# Mutating an antibody Fv against a DUF3791 domain-containing protein

Target, a DUF3791 domain-containing protein: MSERQISIADMQCWIFRMAQTKWKMSPKECAELFKKYDILGFIDECYELLHVSSYACALEDVEEILKANGVNVCKS

Starting Fv, with heavy and light chains each numbered sequentially: VH: EVQLQQSGPELVKPGASVKISCKTSGYNYLNRFMYWVKQSLGKSLEWIGGNLLYRGEATYKQFFKGKATLTVDKSSSTAYMELRSLTSEDSAVYYCARTSKGTSKSFLFWGQGTSVTVSS VL: DIVMTQSQKFMSTSVGDRVSVTCKSSQNVDDVLAWYQQKPGQSPKALIYSASNRFSGVPDHFTGSGSGTDFTLTISNVQSADLAEYFCQQSYSLPYTFGGGTKLEIK

Folding the sequences together gives this model.
């Protein structure tokens, strides 16, 4: 893997783990949600814009995407 | 199915500006980029840049910084590219394009193209 | 910027032939390479993503292969409808770049 691909994968992994923790989801539930809305693809496509801010800000972008699709992950 | 509809042809004078629109219909996927591509007559395709439709943030190929400005109107699902200080070198067909889910940044959806002709 | 080179500007072929369009990148792009078909007066049409995967609805006589820096689009049993210009494109790193194109003509 290239340095760029390693960096993208690193961000994808960190955002996934941060999401699990913040949303209190099992790895399976979170993975299914990320797959349904192509969150890993979003991070990959937008990496150059996302990584210049904190990963907490990037997670907020993910939450806004989910909210725009009718998914509220911060509550039951 | 996603369809991209671009504004019509432009015939303009050197030094002028033009603003090309690209409206998405069908599936509305606002969390992705709208990309823009230039094709001069008889030549290859050149990636200009893209903007994130959700937030309107843009990235540009270095050459096009200062030439192109990419914006978005989320309420109408319309992306715009403004080209400024036009010269004959800007004469081309300009395409908007988008990726599909799961296809690794490959452009599945293309607009019909907007011809811009810069003549004195 | 990553330069994508299609060394063959023109290729002549006959219906029923097998033809290979080549594309070289100036740097490693892994398999993050797409192929497009463009007929006169039309927008490009996506054929291949990730070097070897056909988009839905693309005929199976289009085959993509390669990785790293050397890529090939193979068109087996060429049909008159395949007469077009073909472009490769890397989306491995910004700015994304296209090859110069290969025009496929009937001899």
């Amino acid at each position: 893997m290239s340095e760029r691909q390693i960096s993208i994968a690193d961000m994808q992994c960190w955002i996934f783990r941060m999401a699990q923790t913040k949303w209190k989801m099992s790895p399976k539930e979170c993975a299914e949600l990320f797959k349904k809305y192509d969150i890993l693809g979003f991070i990959d496509e937008c990496y150059e814009l996302l990584h210049v801010s904190s990963y907490a800000c990037a997670l907020e972008d993910v939450e806004e995407i989910l909210k725009a699709n009718g998914v509220n992950v911060c509550k039951s | 199915e996603v369809q991209l509809q671009q504004s019509g042809p432009e015939l303009v004078k050197p030094g002028a500006s033009v603003k090309i629109s690209c409206k998405t219909s069908g599936y509305n996927y606002l969390n992705r980029f709208m990309y823009w591509v230039k094709q001069s007559l008889g030549k290859s395709l050149e990636w200009i840049g893209g903007n994130l439709l959700y937030r309107g943030e843009a990235t540009y190929k270095q050459f096009f910084k200062g030439k192109a400005t990419l914006t978005v109107d989320k309420s109408s699902s319309t992306a715009y590219m403004e080209l400024r200080s036009l010269t004959s070198e800007d004469s081309a067909v300009y395409y908007c394009a988008r990726t599909s889910k799961g296809t690794s940044k490959s452009f599945l959806f293309w607009g019909q193209g907007t011809s811009v002709t810069v003549s004195s | 910027d990553i330069v994508m080179t299609q060394s063959q500007k023109f290729m002549s072929t006959s219906v029923g032939d097998r033809v290979s369009v080549t594309c070289k990148s100036s740097q490693n792009v892994d398999d993050v390479l797409a192929w497009y078909q463009q007929k006169p007066g039309q927008s490009p049409k996506a054929l291949i993503y990730s070097a070897s995967n056909r988009f839905s609805g693309v005929p199976d006589h289009f085959t993509g292969s390669g990785s790293g820096t050397d890529f090939t689009l193979t068109i087996s049993n060429v049909q008159s409808a395949d007469l077009a210009e073909y472009f490769c494109q890397q989306s491995y790193s910004l700015p994304y770049t296209f090859g110069g194109g290969t025009k496929l003509e009937i001899k």

Every structure here is predicted, and every outcome is inferred from those models rather than measured.

## Step 1: light L94->F

Light L94, in CDR-L3, rests against target E48. With phenylalanine there, predicted affinity rises, and the variant becomes the parent sequence.

The ring keeps the same partner, while heavy R32 settles against target E45 and heavy T103 against target D44. A broader side chain may cover the carbon stem of the glutamate more fully.

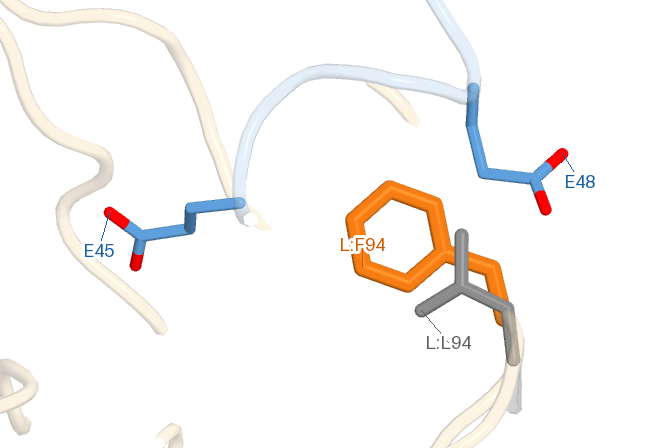
Light L94->F beside target E45 and E48, with the old side chain gray, the new one orange and target residues blue. Each close-up shows one of several predicted models, with close polar atoms joined by dashes; some don't hold up in repeat predictions, and the text doesn't count them.

## Step 2: heavy N31->T + heavy R32->Q + heavy Y35->I

In CDR-H1, heavy N31 touches target I65, heavy R32 forms salt bridges with target D38 and E45, and heavy Y35 hydrogen-bonds to target E45. Predicted affinity falls sharply, and the parent sequence stays.

The model cannot place this variant reliably, so its contacts are unknown. Removing two polar partners of target E45 at once is a plausible cause, though no single mutation can be blamed.

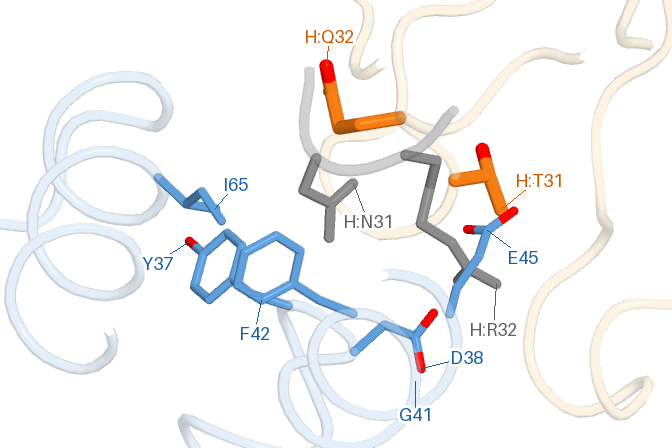
Heavy N31->T + heavy R32->Q, overlaid on the parent's pose, with target Y37, D38, G41, F42, E45 and I65.

## Step 3: heavy F33->R

Heavy F33, in CDR-H1, lies across target E45, C46 and L49. Arginine lowers predicted affinity and is dropped.

It only grazes those three residues, although heavy Y54 gains contact with target I65. Despite the nearby acid, this patch seems to need nonpolar cover more than another positive charge.

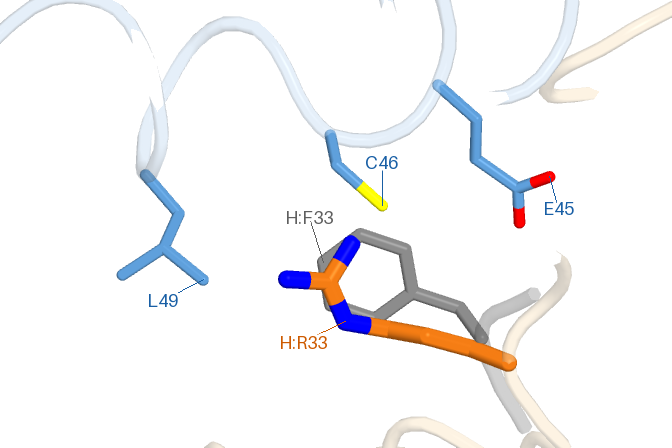
Heavy F33->R with target E45, C46 and L49.

## Step 4: heavy L52->E + light Y92->D

Heavy L52, in CDR-H2, touches target C46 and L49. Light Y92, in CDR-L3, leans on target R4 and shares a backbone hydrogen bond with it. Predicted affinity falls, so neither mutation is kept.

Heavy E52 retains only target L49. Light D92 keeps the backbone bond and adds hydrogen bonds to target S2 and Q5. These probably cannot repay the lost nonpolar contact and the extra negative charge facing an acidic target.

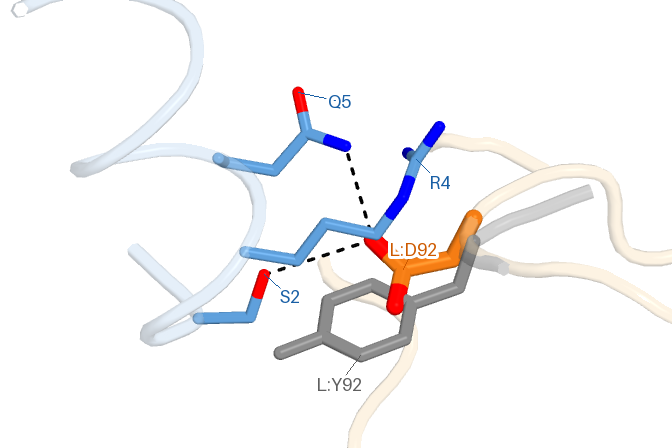
Light Y92->D with target S2, R4 and Q5.

## Step 5: heavy T59->N + heavy T99->D

Heavy T59, in CDR-H2, has no consistent partner, while heavy T99, in CDR-H3, hydrogen-bonds to target E45. The pair brings predicted affinity down and is discarded.

No dependable binding geometry emerges. Aspartate would put a negative charge where target E45 had a hydrogen-bond donor, so repulsion is a reasonable guess, but the two mutations are not separated.

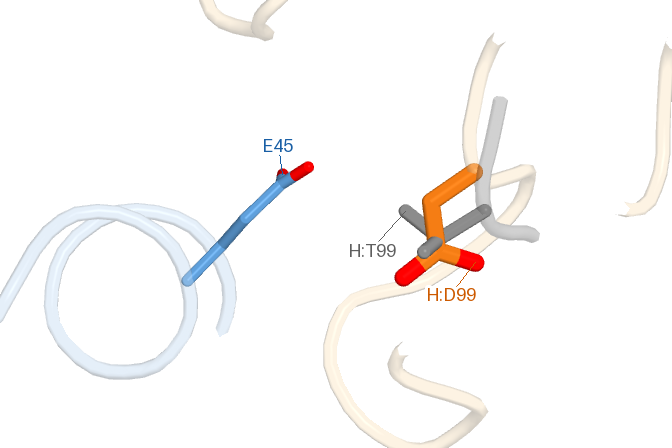
Heavy T99->D with target E45.

## Step 6: light S93->T

Light S93, in CDR-L3, just brushes target R4 and E48. Predicted affinity holds about level, and the parent sequence keeps serine.

Threonine gains a hydrogen bond to target E48, while heavy K101 loses contact with target D38. The changes may cancel, or the new bond may merely replace one to water.

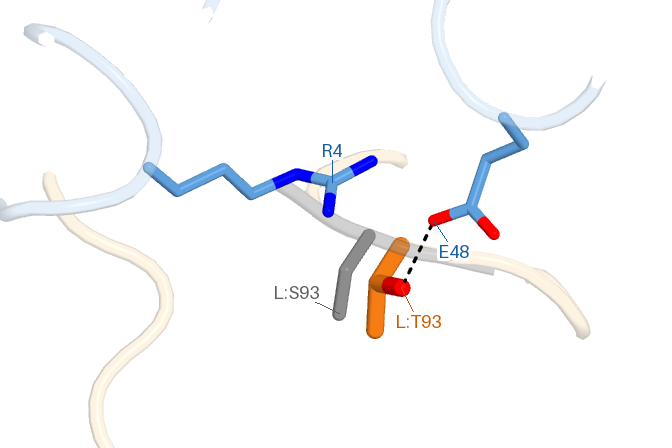
Light S93->T with target R4 and E48.

## Step 7: heavy N31->R + light N28->D + light F94->L

Heavy N31 touches target I65, light N28 in CDR-L1 skims target S2, and light F94 sits against target E48. The result is a fall in predicted affinity, and the set is rejected.

Heavy R31 and light L94 keep those partners, light D28 has none, and heavy T103 leaves target D44. Undoing the step 1 mutation probably contributes, though the other two may also matter.

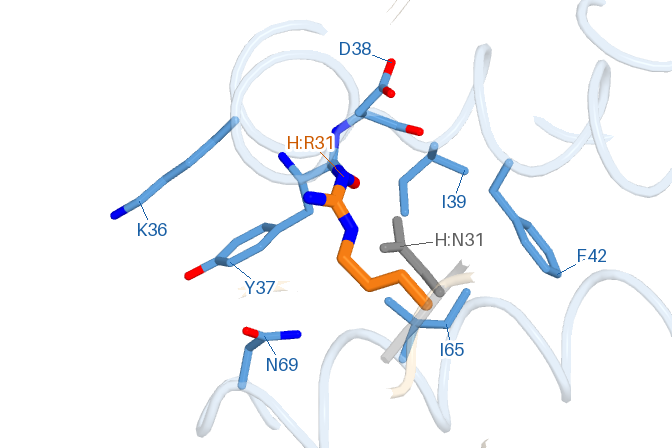
Heavy N31->R with nearby target residues, including Y37, D38, F42 and I65.

## Step 8: heavy R32->L + heavy F33->M

Heavy R32 pairs with target D38 and E45, and heavy F33 covers target E45, C46 and L49. Predicted affinity hardly moves, leaving the parent sequence in place.

Leucine gives up both salt bridges. Methionine still covers target C46 and L49, and heavy T59 now reaches the latter too. Either the bridges are worth little after the cost of shedding water, or methionine compensates for them.

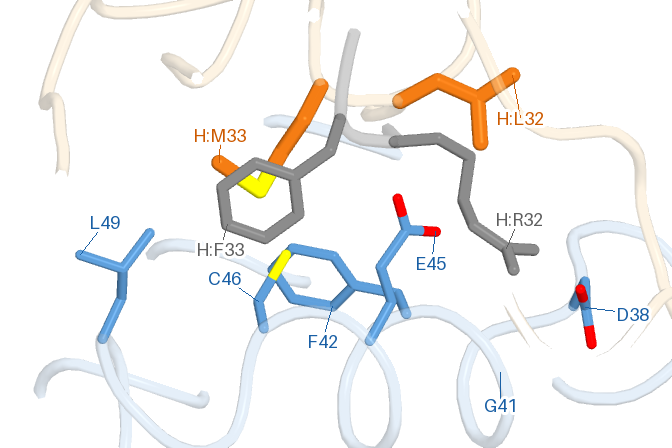
Heavy R32->L + heavy F33->M with target D38, G41, F42, E45, C46 and L49.

## Step 9: light D30->Y

Light D30, in CDR-L1, hydrogen-bonds to target S2 and Q5. Tyrosine leaves predicted affinity essentially unchanged and is not adopted.

The ring rests on target S2, and both hydrogen bonds disappear. Polar bonds near the target's N-terminus therefore look replaceable, perhaps because that segment is flexible.

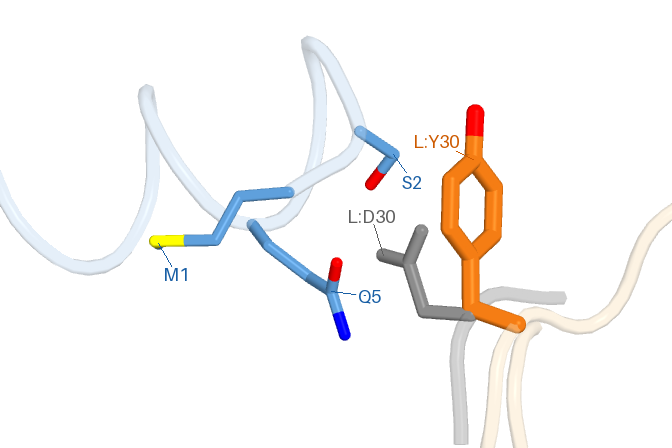
Light D30->Y with target M1, S2 and Q5.

## Step 10: heavy Y35->K + light Y92->W + light S93->A

Heavy Y35 touches and hydrogen-bonds to target E45. Light Y92 lies along target R4 with a backbone hydrogen bond, and light S93 grazes target R4 and E48. Predicted affinity falls, and the parent sequence stands.

Lysine forms a salt bridge with target E45, but tryptophan scarcely reaches target R4 and alanine has no stable partner. Heavy R32, E57 and T103 also lose contacts. The new charge pair apparently cannot offset a looser fit overall.

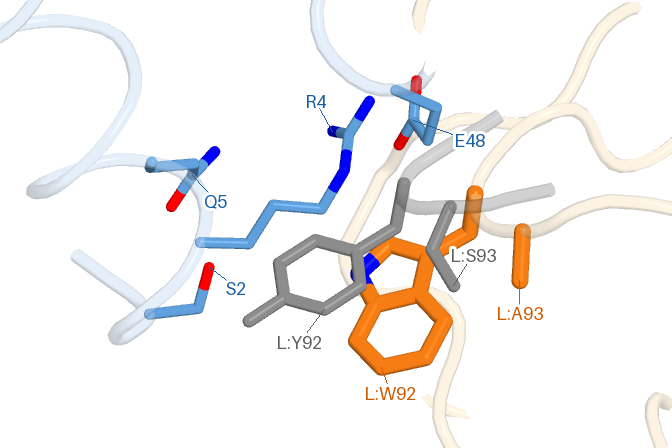
Light Y92->W + light S93->A with target S2, R4, Q5 and E48.

## Step 11: heavy N31->S + heavy F33->I + light S93->N

Heavy N31 meets target I65, heavy F33 spans target E45, C46 and L49, and light S93 lightly touches target R4 and E48. There is no clear shift in predicted affinity, and nothing is carried forward.

Serine loses steady contact, isoleucine keeps all three partners, and asparagine hydrogen-bonds to target R4. As in step 8, heavy position 33 appears to accept a nonpolar side chain without a ring.

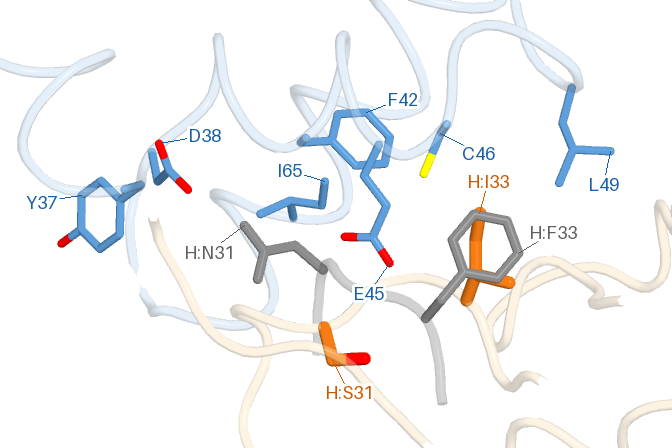
Heavy N31->S + heavy F33->I with target residues including F42, E45, C46, L49 and I65.

## Step 12: heavy Y54->I + light D30->T

Heavy Y54, in CDR-H2, rests on target D61, and light D30 hydrogen-bonds to target S2 and Q5. Predicted affinity rises sharply, and both mutations enter the parent sequence.

Isoleucine nestles among target F42, D61, E64 and I65, while threonine makes only glancing contact. Heavy N31 reaches target F42, heavy Y27 hydrogen-bonds to target N69, and heavy F33 gains a backbone bond to target E45. A compact, branched side chain may seat the heavy loops closer to the target helices, although neither mutation is tested alone.

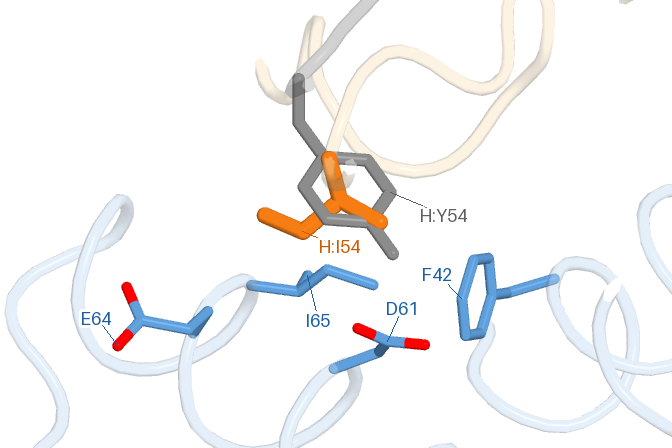
Heavy Y54->I with target F42, D61, E64 and I65.

## Step 13: heavy R55->K

Heavy R55, in CDR-H2, forms a salt bridge with target D61 and a hydrogen bond with target S53. With lysine, predicted affinity falls, so arginine stays.

The bridge survives but the hydrogen bond goes, and heavy I54 loses contact with target F42 and D61. Charge alone seems insufficient: arginine's broad guanidinium group can serve two partners and may steady its neighbor.

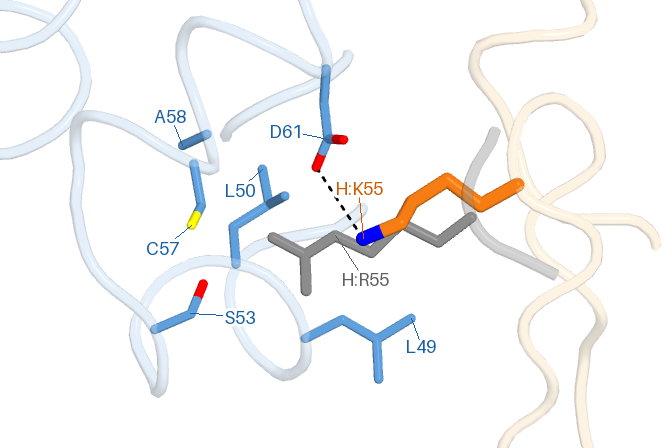
Heavy R55->K with target L49, L50, S53, C57, A58 and D61.

## Step 14: light T30->Y + light S93->Y + light F94->L

Light T30 skims target S2 and Q5, light S93 now touches target R4, and light F94 meets target E48. Predicted affinity stays roughly flat, and the parent sequence is retained.

The new residues contact target S2, R4 and E48, respectively. The tyrosines might offset the loss of phenylalanine, but the contacts do not settle this.

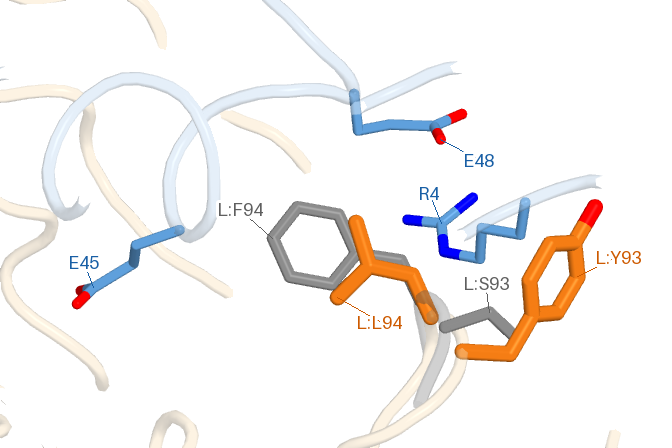
Light S93->Y + light F94->L with target R4, E45 and E48.

## Step 15: heavy F33->M + heavy K101->F + heavy K105->R

Heavy F33 covers target E45, C46 and L49. In CDR-H3, heavy K101 touches target D38, while heavy K105 bridges to target D44 and lies against target E45. Together the mutations raise predicted affinity, and all three join the parent sequence.

Each new residue keeps its predecessor's contacts. Heavy L52 gains target F42 and heavy T59 gains target L49, while other contacts lapse, including the bond from heavy R55 to target S53. A better nonpolar fit is possible, but the contacts offer no clear explanation.

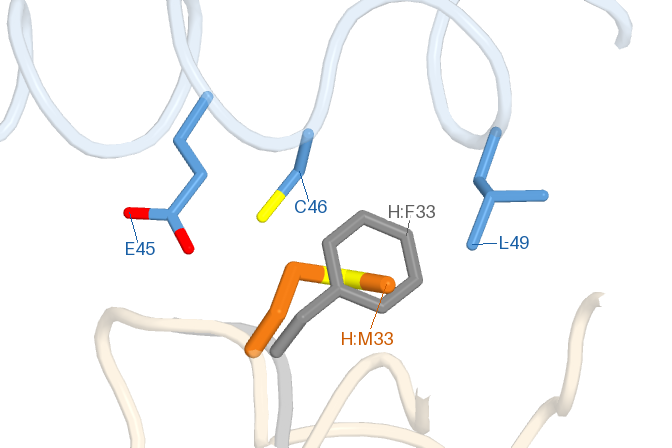
Heavy F33->M with target E45, C46 and L49.

## Step 16: light T30->D + light D31->N

In CDR-L1, light T30 grazes target Q5 and light D31 has no regular partner. Little happens to predicted affinity, and the pair is set aside.

Aspartate hydrogen-bonds to target S2 as light Y92 loses its own bond to that residue, and asparagine remains unengaged. This looks like an even trade, and it suggests that light position 30 contributes little to the step 12 gain.

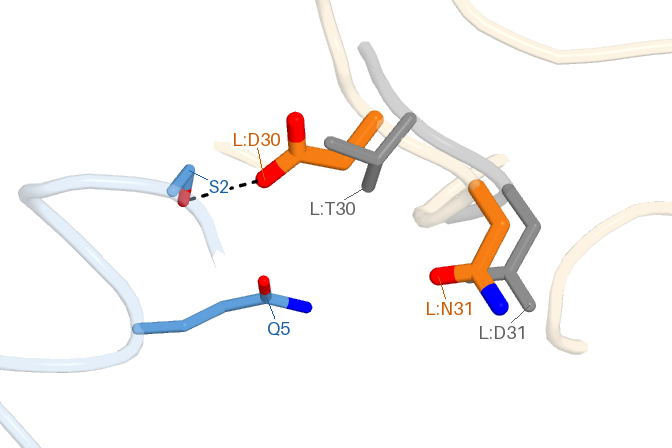
Light T30->D + light D31->N with target S2 and Q5.

## Step 17: heavy N28->M + heavy R32->Y + heavy I54->M

Heavy N28, in CDR-H1, makes no lasting contact. Heavy R32 bridges target D38 and E45 and bonds to the backbone of target G41, while heavy I54 sits among target F42, D61, E64 and I65. A steep fall in predicted affinity follows, and the parent sequence stays.

Heavy M54 keeps the same partners, and heavy M28 brushes target N69. Heavy Y32 trades the polar network for target F42 and I65, as heavy N31 and M33 lose hydrogen bonds. Since leucine is tolerated at heavy position 32 in step 8, the bulky ring may be displacing the loop, though the new methionines could share the blame.

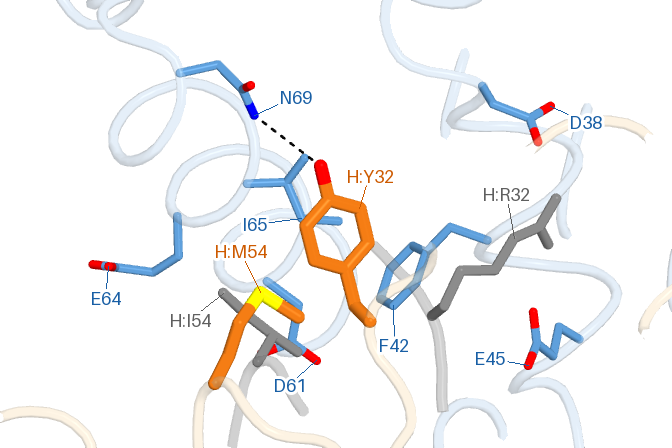
Heavy R32->Y + heavy I54->M with target D38, F42, E45, D61, E64, I65 and N69.

## Step 18: heavy F101->N + heavy R105->S + light Y92->W

Heavy F101 touches target D38, heavy R105 bridges to target D44, and light Y92 bonds to target S2 while leaning on target R4. Predicted affinity is about the same, so the parent sequence is unchanged.

Asparagine still meets target D38, serine loses the bridge, and tryptophan spreads over target S2, R4 and Q5. The wider ring may compensate, or the bridge may contribute little.

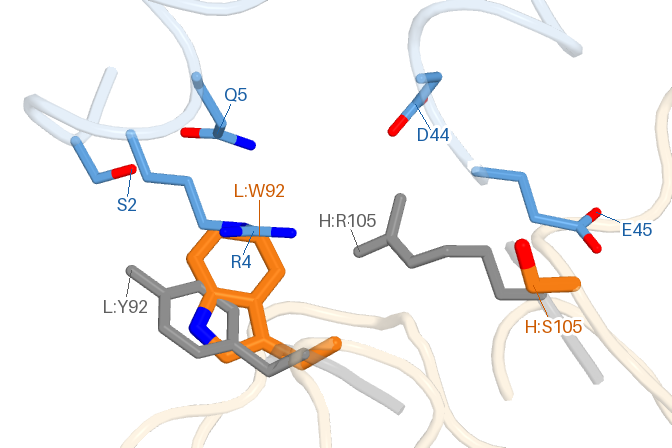
Heavy R105->S + light Y92->W with target S2, R4, Q5, D44 and E45.

## The final design

The best design is the one from step 15: VH: EVQLQQSGPELVKPGASVKISCKTSGYNYLNRMMYWVKQSLGKSLEWIGGNLLIRGEATYKQFFKGKATLTVDKSSSTAYMELRSLTSEDSAVYYCARTSFGTSRSFLFWGQGTSVTVSS VL: DIVMTQSQKFMSTSVGDRVSVTCKSSQNVTDVLAWYQQKPGQSPKALIYSASNRFSGVPDHFTGSGSGTDFTLTISNVQSADLAEYFCQQSYSFPYTFGGGTKLEIK

It carries heavy F33->M + heavy Y54->I + heavy K101->F + heavy K105->R + light D30->T + light L94->F. Its predicted affinity is far above that of the starting Fv, and its interface is modelled with confidence.

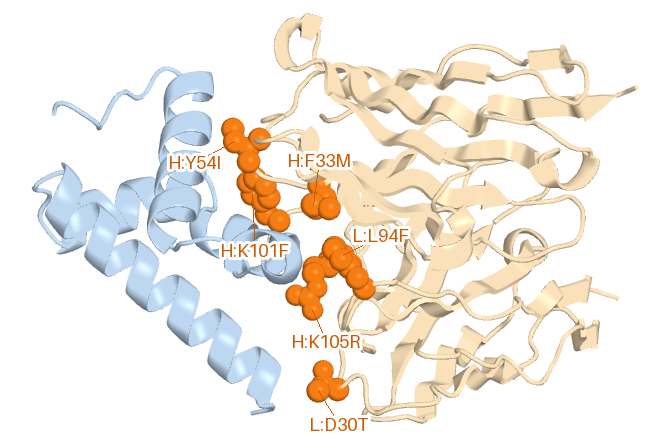
The final complex, with the target pale blue, the binder pale orange and side chains that differ from the start as orange spheres.

## What this target wants from a binder

The predictions favor nonpolar heavy-chain residues against the target helices. Heavy position 33 covers target C46 and L49 with methionine, phenylalanine or isoleucine, heavy L52 spans target F42, C46 and L49, and compact heavy I54 reaches target F42 and I65.

Around this core, they favor hydrogen-bond donors and positive charges facing the target's acids. Heavy Y35 and T99 offer hydroxyls to target E45, heavy R32 pairs with target D38 and E45, and arginine outperforms lysine at heavy position 55, beside target D61. The salt bridges from heavy positions 32 and 105 can each be lost in some combinations with little predicted cost.

On the light chain, the models prefer phenylalanine at position 94 against target E48 and accommodate an aromatic residue at position 92 along target R4. Light positions 30 and 93 tolerate variety.

The predictions argue against arginine at heavy position 33. Less directly, because these mutations come in groups, they also disfavor acids at heavy positions 52 and 99, tyrosine at heavy position 32, and replacing heavy Y35. An added hydrogen bond or salt bridge is not expected to help if the surrounding fit loosens.